Side-chain substitutions in a minibinder against a YkgJ family protein

The target was a YkgJ family cysteine cluster protein from Methanogenium.

Target sequence: MEHEDFTCTMCGRCCFGMGKYVKAIGQMGAGQVAVKHEISGETCYATIPRKYRDDFDFAEARSVTEGWCPFLIEEDGEYPCIIFDTAPKFCRDFQCCRMRVFDADGTPVARVKGKGSVLTDDNVFSEWWKTTIATLPDDSWEEGASSLLKQKGYRAVWYE

Starting binder sequence: QRMYDRFVDRSPEELIEILREIIRELKMYFPNEYDDDRVNQLMQKVEDAENDQDMLQIMAMILYKQLMNR

Folding the sequences together gives this model.
Amino acid sequence: MEHEDFTCTMCGRCCFGMGKYVKAIGQMGAGQVAVKHEISGETCYATIPRKYRDDFDFAEARSVTEGWCPFLIEEDGEYPCIIFDTAPKFCRDFQCCRMRVFDADGTPVARVKGKGSVLTDDNVFSEWWKTTIATLPDDSWEEGASSLLKQKGYRAVWYE
Amino acid sequence: QRMYDRFVDRSPEELIEILREIIRELKMYFPNEYDDDRVNQLMQKVEDAENDQDMLQIMAMILYKQLMNR
């Protein structure tokens, strides 16, 4: 089974609760901010690209104690991290899922961490997964999953 | 891959116990970086996330990776 390089699709789900843990701790001008990732312990200097600087409010970002990561925004139905290229190492290297499912039109359907861990807004897909793929043997489910998804007209993209 | 297998399908209660074990191991193997204050801080961060399975999984992945990459 072929594996592809992981890239963030800006779905936001990993970042929606990171306001408790990712902190804006300093501002140094020219879009540079000091960032602390309180779980990993990393402190880094991140740069907000010019595109996002006019909308960034450091005082607001610093006040975040829960909810969305202070560097997560909503833009055209996506959720980009405005400091992604210079974010803490864990955030830049984090692979949030093992596989993604797309429909025939290329529209995202699901994000999968494992046979029993599927995140999707499509209730019909979710129920089908639970009654089919989730029942496959643990040691070999990935090949069966790819075959069943293909038969249904989906495209599976595996990262691990 | 193996990391997802360790934390997939775990309840929040199970993830909290896994996190406590990982934090204790970090203190044991890296006591200069994971002193009592840092351990207490991490334990509080785990408590702060108690009902969010996704966040507990992410925390476990972060800390397990630090344990394995050291």
């Amino acid at each position: 089974m072929e594996h592809e390089d992981f890239t963030c699709t800006m779905c936001g789900r990993c970042c929606f609760g990171m306001g408790k843990y990712v902190k804006a701790i300093g501002q140094m001008g020219a879009g540079q901010v000091a960032v602390k990732h309180e779980i990993s312990g990393e402190t880094c200097y991140a740069t907000i690209p010019r595109k996002y600087r006019d909308d960034f409010d450091f005082a607001e970002a610093r006040s975040v104690t829960e909810g969305w990561c202070p560097f997560l925004i909503e833009e055209d139905g996506e959720y980009p991290c405005i400091i992604f290229d210079t974010a803490p190492k864990f955030c830049r290297d984090f692979q949030c899922c093992r596989m993604r499912v797309f429909d025939a039109d290329g529209t995202p359907v699901a994000r999968v961490k494992g046979k029993g861990s599927v995140l999707t807004d499509d209730n019909v897909f979710s129920e089908w997964w639970k009654t089919t793929i989730a029942t496959l043997p643990d040691d070999s489910w990935e090949e069966g999953a790819s075959s069943l998804l293909k038969q249904k007209g989906y495209r599976a993209v595996w990262y691990e | 891959q193996r990391m997802y297998d360790r934390f997939v399908d775990r309840s929040p209660e199970e993830l909290i116990e896994i996190l406590r074990e990982i934090i204790r191991e970090l203190k044991m193997y890296f006591p200069n970086e994971y002193d009592d204050d840092r351990v207490n801080q991490l334990m509080q961060k785990v408590e702060d996330a108690e009902n969010d399975q996704d966040m507990l999984q992410i925390m476990a992945m972060i800390l397990y990776k630090q344990l394995m990459n050291r």

All structures and binding outcomes described here came from prediction rather than measurement.

(1) The first variant combined R38N and D48M in binder helix 3 with I62M in helix 4. R38 had hydrogen-bonded to the backbone of target E38 and I39, D48 to target K20, and I62 had rested against target I39, S40 and F90. With these substitutions, the complex was predicted to be much less stable. M48 kept its bond, but N38 made no lasting contact and M62 retained only F90. Loosening the hold on the target's 38–40 loop was a likely cause.

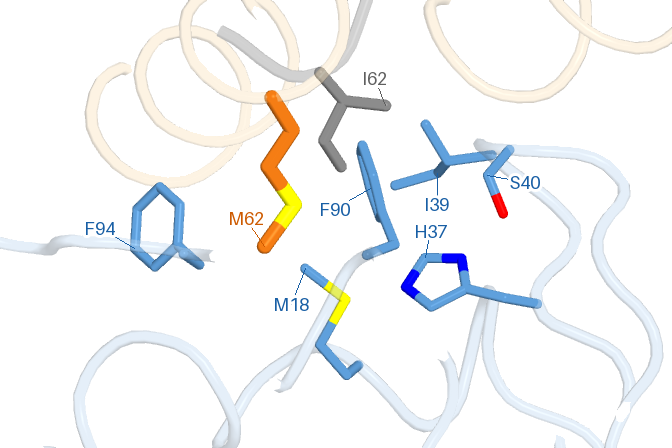
I62M near target I39, S40 and F90, with the old side chain gray, the new one orange and target residues blue. These views use one predicted model apiece and draw its polar contacts as dashes; the text goes by what most predictions agree on, which may be fewer bonds.

(2) Y4I, in helix 1, was evaluated with R38D and Q66M. Y4 had lain along target residues 95–98, bonding to their backbone, while R38 and Q66 had bonded to the target's 38–40 loop. The combination was predicted to hurt binding severely. I4 reached only target C97 and R98, and the hydrogen bonds at all three positions disappeared. D38 may also have been repelled by target E38.

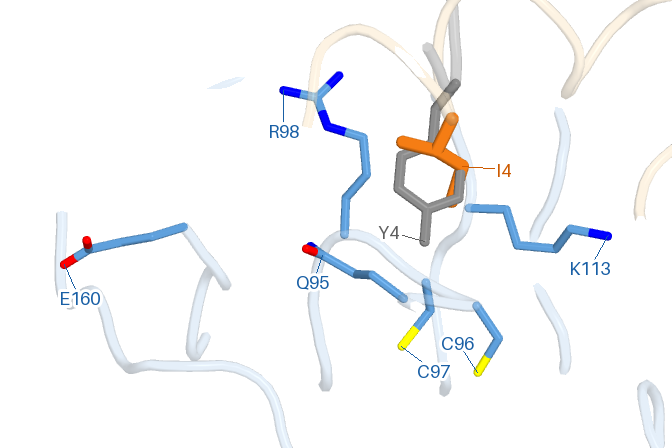
Y4I beside target Q95, C96, C97 and R98.

(3) K45M replaced a helix 3 lysine that had contacted target Y21, E38 and I39, forming a salt bridge with E38. The prediction was enhanced binding, and this variant became the best design so far. M45 kept the same neighbours without the salt bridge. Methionine probably suited the nonpolar surfaces of Y21 and I39 because it covered them without partly burying a charge.

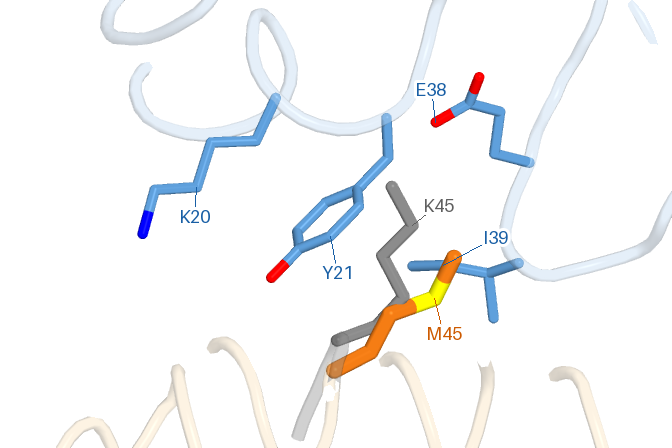
K45M among target Y21, E38 and I39.

(4) M61S shortened a helix 4 residue that had leaned on target F90 and F94. The variant was classed as preserving predicted affinity and was not retained. S61 still touched F90, suggesting that a long hydrophobic side chain was dispensable here.

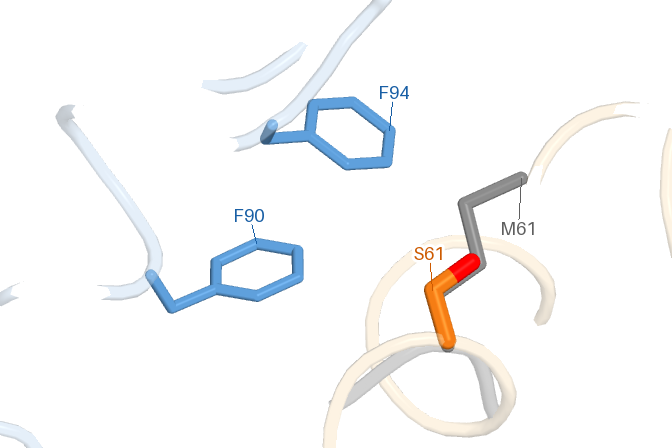
M61S next to target F90 and F94.

(5) K65Y altered a helix 4 lysine that had only grazed target D93. With tyrosine there, the complex was expected to be about as stable as before, and the best design so far stood. Y65 lay against target K89, F90 and D93 and hydrogen-bonded to D93. Weaker contacts at binder Y4 may have offset these gains.

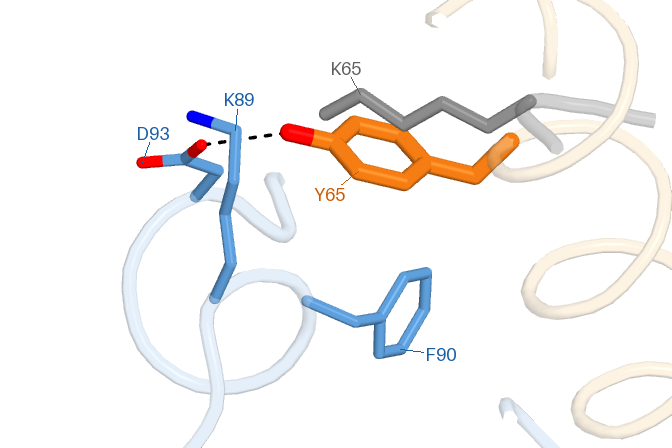
K65Y facing target K89, F90 and D93.

(6) Binding was next evaluated for Y4F, V8I, Q57N and I62L. Y4 had lain along target residues 96–98, loop residue V8 and, faintly, Q57 in helix 4 had met target K113, and I62 had spanned target I39, S40 and F90. The set was predicted to hurt binding. F4 and I8 remained well engaged, although F4 lacked the tyrosine's backbone bond. N57 lost contact, and L62 left I39 and S40 for the target's phenylalanines, a possible source of the decline.

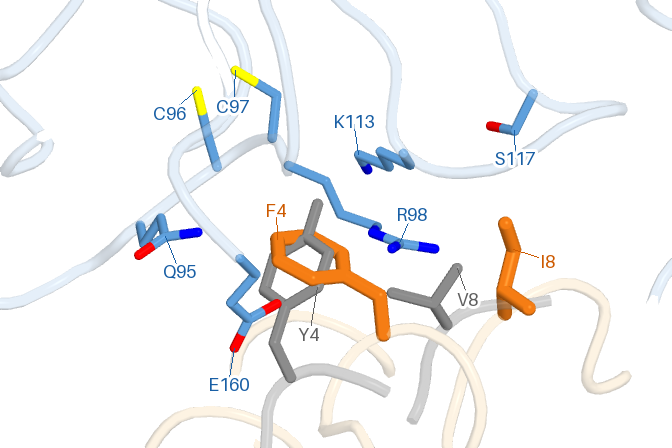
Y4F and V8I near target C96, C97, R98, K113 and S117.

(7) Q1R, at the binder's N-terminus, accompanied D54P, I62M and L63Y in helix 4. Q1 had bonded to target E160, D54 had formed a salt bridge with target K113, and I62 and L63 had both touched target I39. The prediction was greatly reduced binding. Y63 gained a bond to the I39 backbone, but R1 and P54 made no stable contact and M62 again left the loop. Proline may also have disturbed the helix.

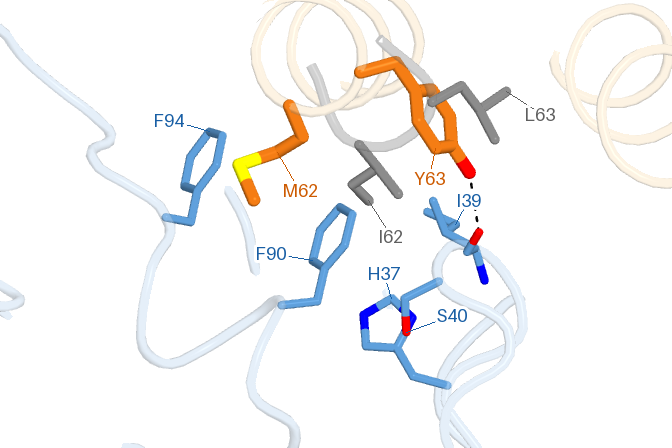
I62M and L63Y near target I39, S40, F90 and F94.

(8) This variant carried Y4F, V8D, R38H and I62M, at positions that had engaged target residues 96–98, K113 and the 38–40 loop. It was classed as sharply lowering predicted affinity. F4 stayed in place, but D8 merely skimmed target residues 114–117. H38 bonded to target I39 but no longer to E38, and M62 shifted to target F90 and F94. A weakened hold on the loop was again a plausible contributor.

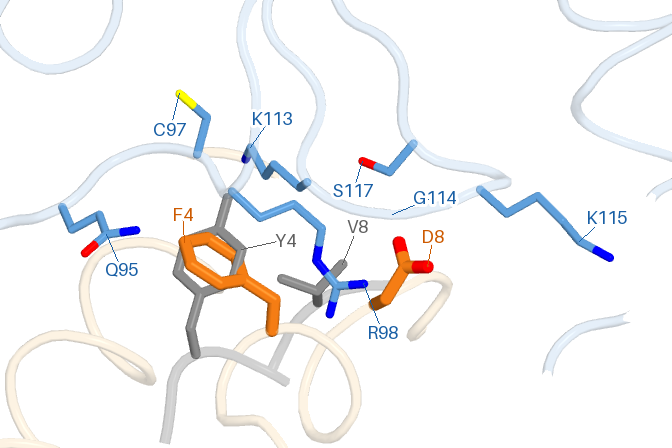
Y4F and V8D near target C97, R98, K113 and S117.

(9) M45I, N51E and I58M were introduced together. M45 had covered target Y21, E38 and I39, loop residue N51 had no regular partner, and I58 in helix 4 had met target C14, M18 and F90. The resulting complex was predicted to be less stable. E51 remained unengaged, M58 exchanged C14 for target F94, and I45 kept only Y21. The shorter, branched isoleucine probably could not bridge Y21 and I39.

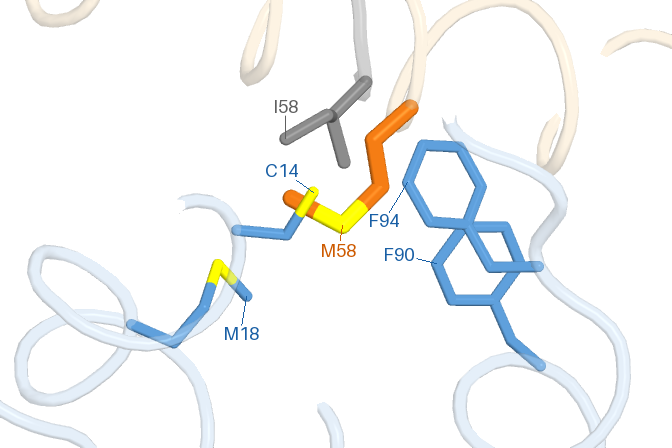
I58M among target C14, M18, F90 and F94.

(10) R38E and L42F in helix 3 were evaluated with Q57E and L63R. R38, L63 and, marginally, L42 had contacted the target's 38–40 loop, while Q57 had brushed target K113. They were predicted to hurt binding severely, and no reliable binding arrangement emerged. New contacts were therefore unknown, although an acid near target E38 and a charge against target I39 were both plausible liabilities.

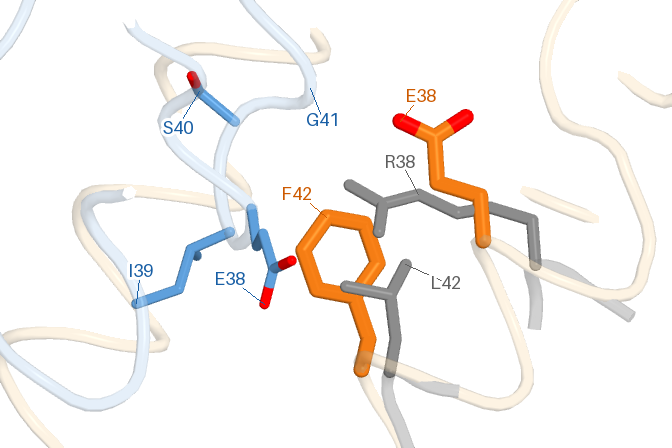
R38E and L42F near target E38, I39 and S40, with the variant superimposed on the earlier design's pose.

(11) Y4S, R38A, D54N and K65E followed. Y4 had lain along target residues 96–98, R38 had bonded to the 38–40 loop, D54 had paired with target K113, and K65 had grazed target D93. Predicted binding was greatly reduced. N54 bonded to target R13 and K113, and E65 formed a salt bridge with target K89, but S4 and A38 were largely disengaged. The new polar contacts apparently could not replace two large side chains.

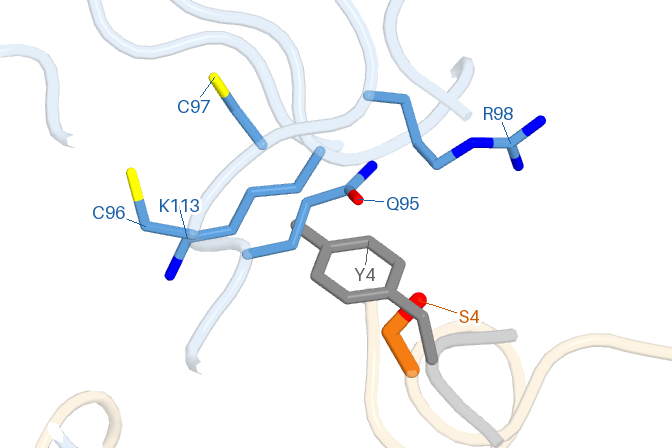
Y4S beside target C96, C97, R98 and K113.

(12) M59V, M61F and I62H all lay in helix 4, where M59 had touched target Y21 and I39, M61 target F90 and F94, and I62 target I39, S40 and F90. The variant was classed as strongly lowering predicted affinity. V59 lost Y21, F61 lost F90, and both H62 and binder L63 lost I39. Smaller or more polar residues probably left this hydrophobic patch poorly covered.

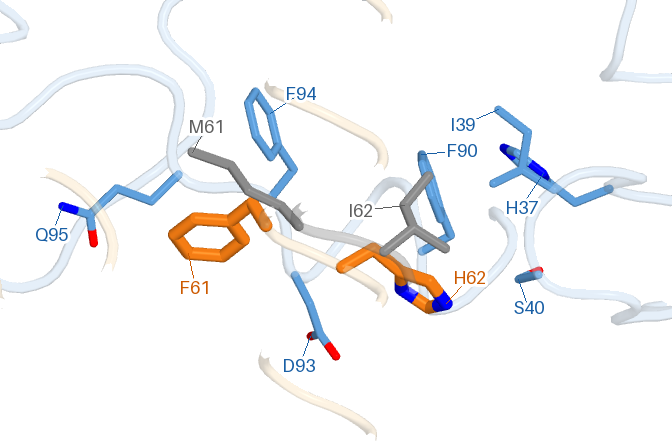
I62H and M61F near target I39, S40, F90 and F94.

(13) V8M was combined with M61S, K65Y and, in the same helix, Q66I. V8 had touched target K113 and M61 target F90 and F94, while K65 and Q66 had only skirted target D93 and S40, respectively. The complex was predicted to be more stable, and all four substitutions entered the best design so far. M8 extended to target S117, and Y65, I66 and binder M3 all met F90. Broader nonpolar contact may have helped. M61S and K65Y had each been neutral alone, but no single substitution could be credited.

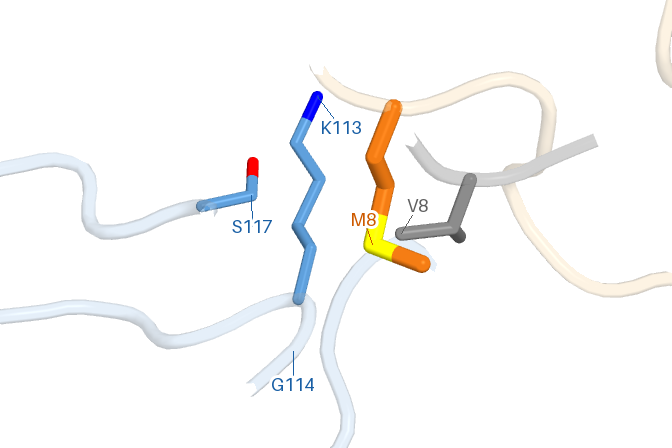
V8M beside target K113, G114 and S117.

(14) Binding was then evaluated for D5E, Q57E and I66T. In helix 1, D5 had by now paired with target R13 and K113 and contacted target residues 94–96. Q57 had hydrogen-bonded to K113, and I66 had touched target S40 and F90. The set was predicted to help binding and was carried forward. E57 formed a salt bridge with K113, and binder Y4 gained target C96 and C97, whereas E5 and T66 kept only faint contacts. Given those losses, the contacts explained the gain only in part.

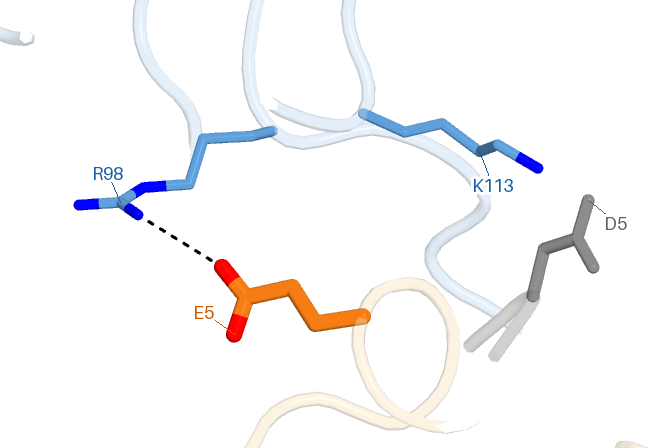
D5E near target R98 and K113, with the old binder superimposed on the new pose.

(15) Y4A, E57S, S61Y and I62L were examined together. Y4 had covered target residues 95–98, E57 had paired with target K113, S61 had met target F90 and F94, and I62 had spanned target I39, S40 and F90. The prediction was much weaker binding. Y61 bonded to the backbone of target D93, and L62 kept I39 and F90, but A4 and S57 scarcely reached the target. Losing the ring at position 4 and the salt bridge probably outweighed the gains.

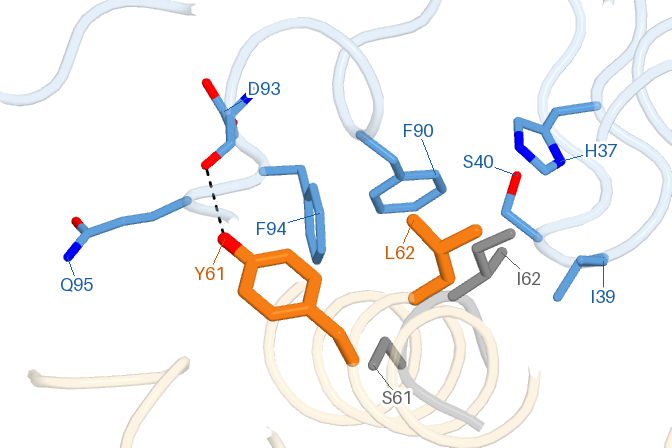
I62L and S61Y near target H37, I39, F90, D93 and F94.

(16) Y34K changed a binder loop residue that had only brushed target S40. The variant was classed as greatly lowering predicted affinity, with no trustworthy placement on the target. So marginal a contact did not explain this. The tyrosine may instead have supported the binder's own fold.

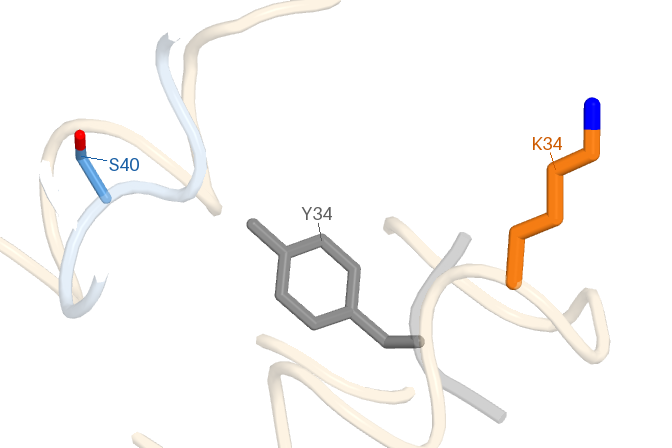
Y34K near target S40, with the variant superimposed on the earlier design's pose.

(17) I58M was tested alone, at a position then touching target C14 and M18. The complex was expected to be about as stable as before, and the substitution was not kept. M58 added target F90 and F94 while binder S61 lost F94, so contact may simply have been redistributed. This suggested that I58M had not driven the decline in variant 9.

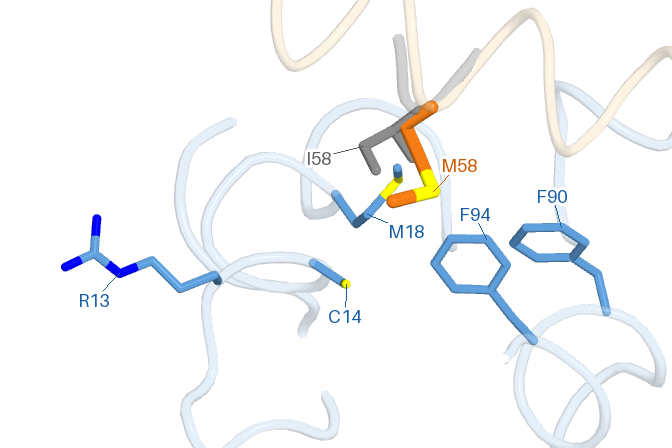
I58M among target C14, M18, F90 and F94.

(18) Y4F was evaluated alone, removing the hydroxyl from a ring that lay against target residues 95–98 and K113. It was predicted neither to help nor to hurt binding, and tyrosine was retained. F4 kept those neighbours and added target F94, implying that the ring mattered more than the hydroxyl.

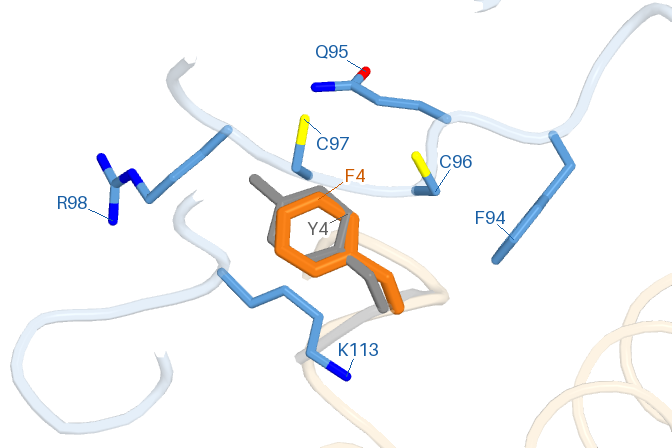
Y4F beside target F94, Q95, C96, C97, R98 and K113.

The best design overall was variant 14, which differed from the start by D5E, V8M, K45M, Q57E, M61S, K65Y and Q66T. It was predicted to bind far better than the starting design, through a confidently modelled interface.

Final binder sequence: QRMYERFMDRSPEELIEILREIIRELKMYFPNEYDDDRVNQLMQMVEDAENDQDMLEIMASILYYTLMNR

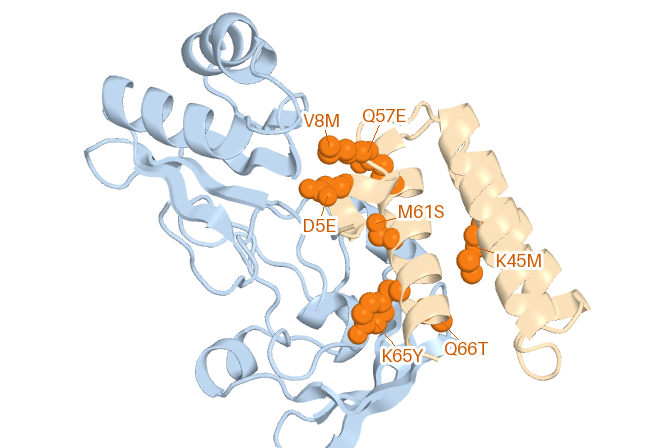
The final complex, with the target pale blue, the binder pale orange and side chains that differ from the start as orange spheres.

The predictions favored a binder that covered the target's hydrophobic surface and held its flanking loops. Binder M45, M55, I58, M59, I62 and L63 supplied nonpolar side chains across target M18, Y21, I39 and F90, with the clearest single gain coming from methionine at position 45. An aromatic ring at binder position 4 suited target residues 95–98, arginine at 38 suited the backbone of target E38 and I39, and acids at 54 and 57 complemented target R13 and K113. Binder position 58 tolerated methionine, 61 serine and 65 tyrosine.

The predictions disfavored small residues at binder position 4 and any tested replacement of R38 or I62, although these changes were only seen alongside others. They also disfavored lysine in place of binder Y34, despite its slight contact with the target.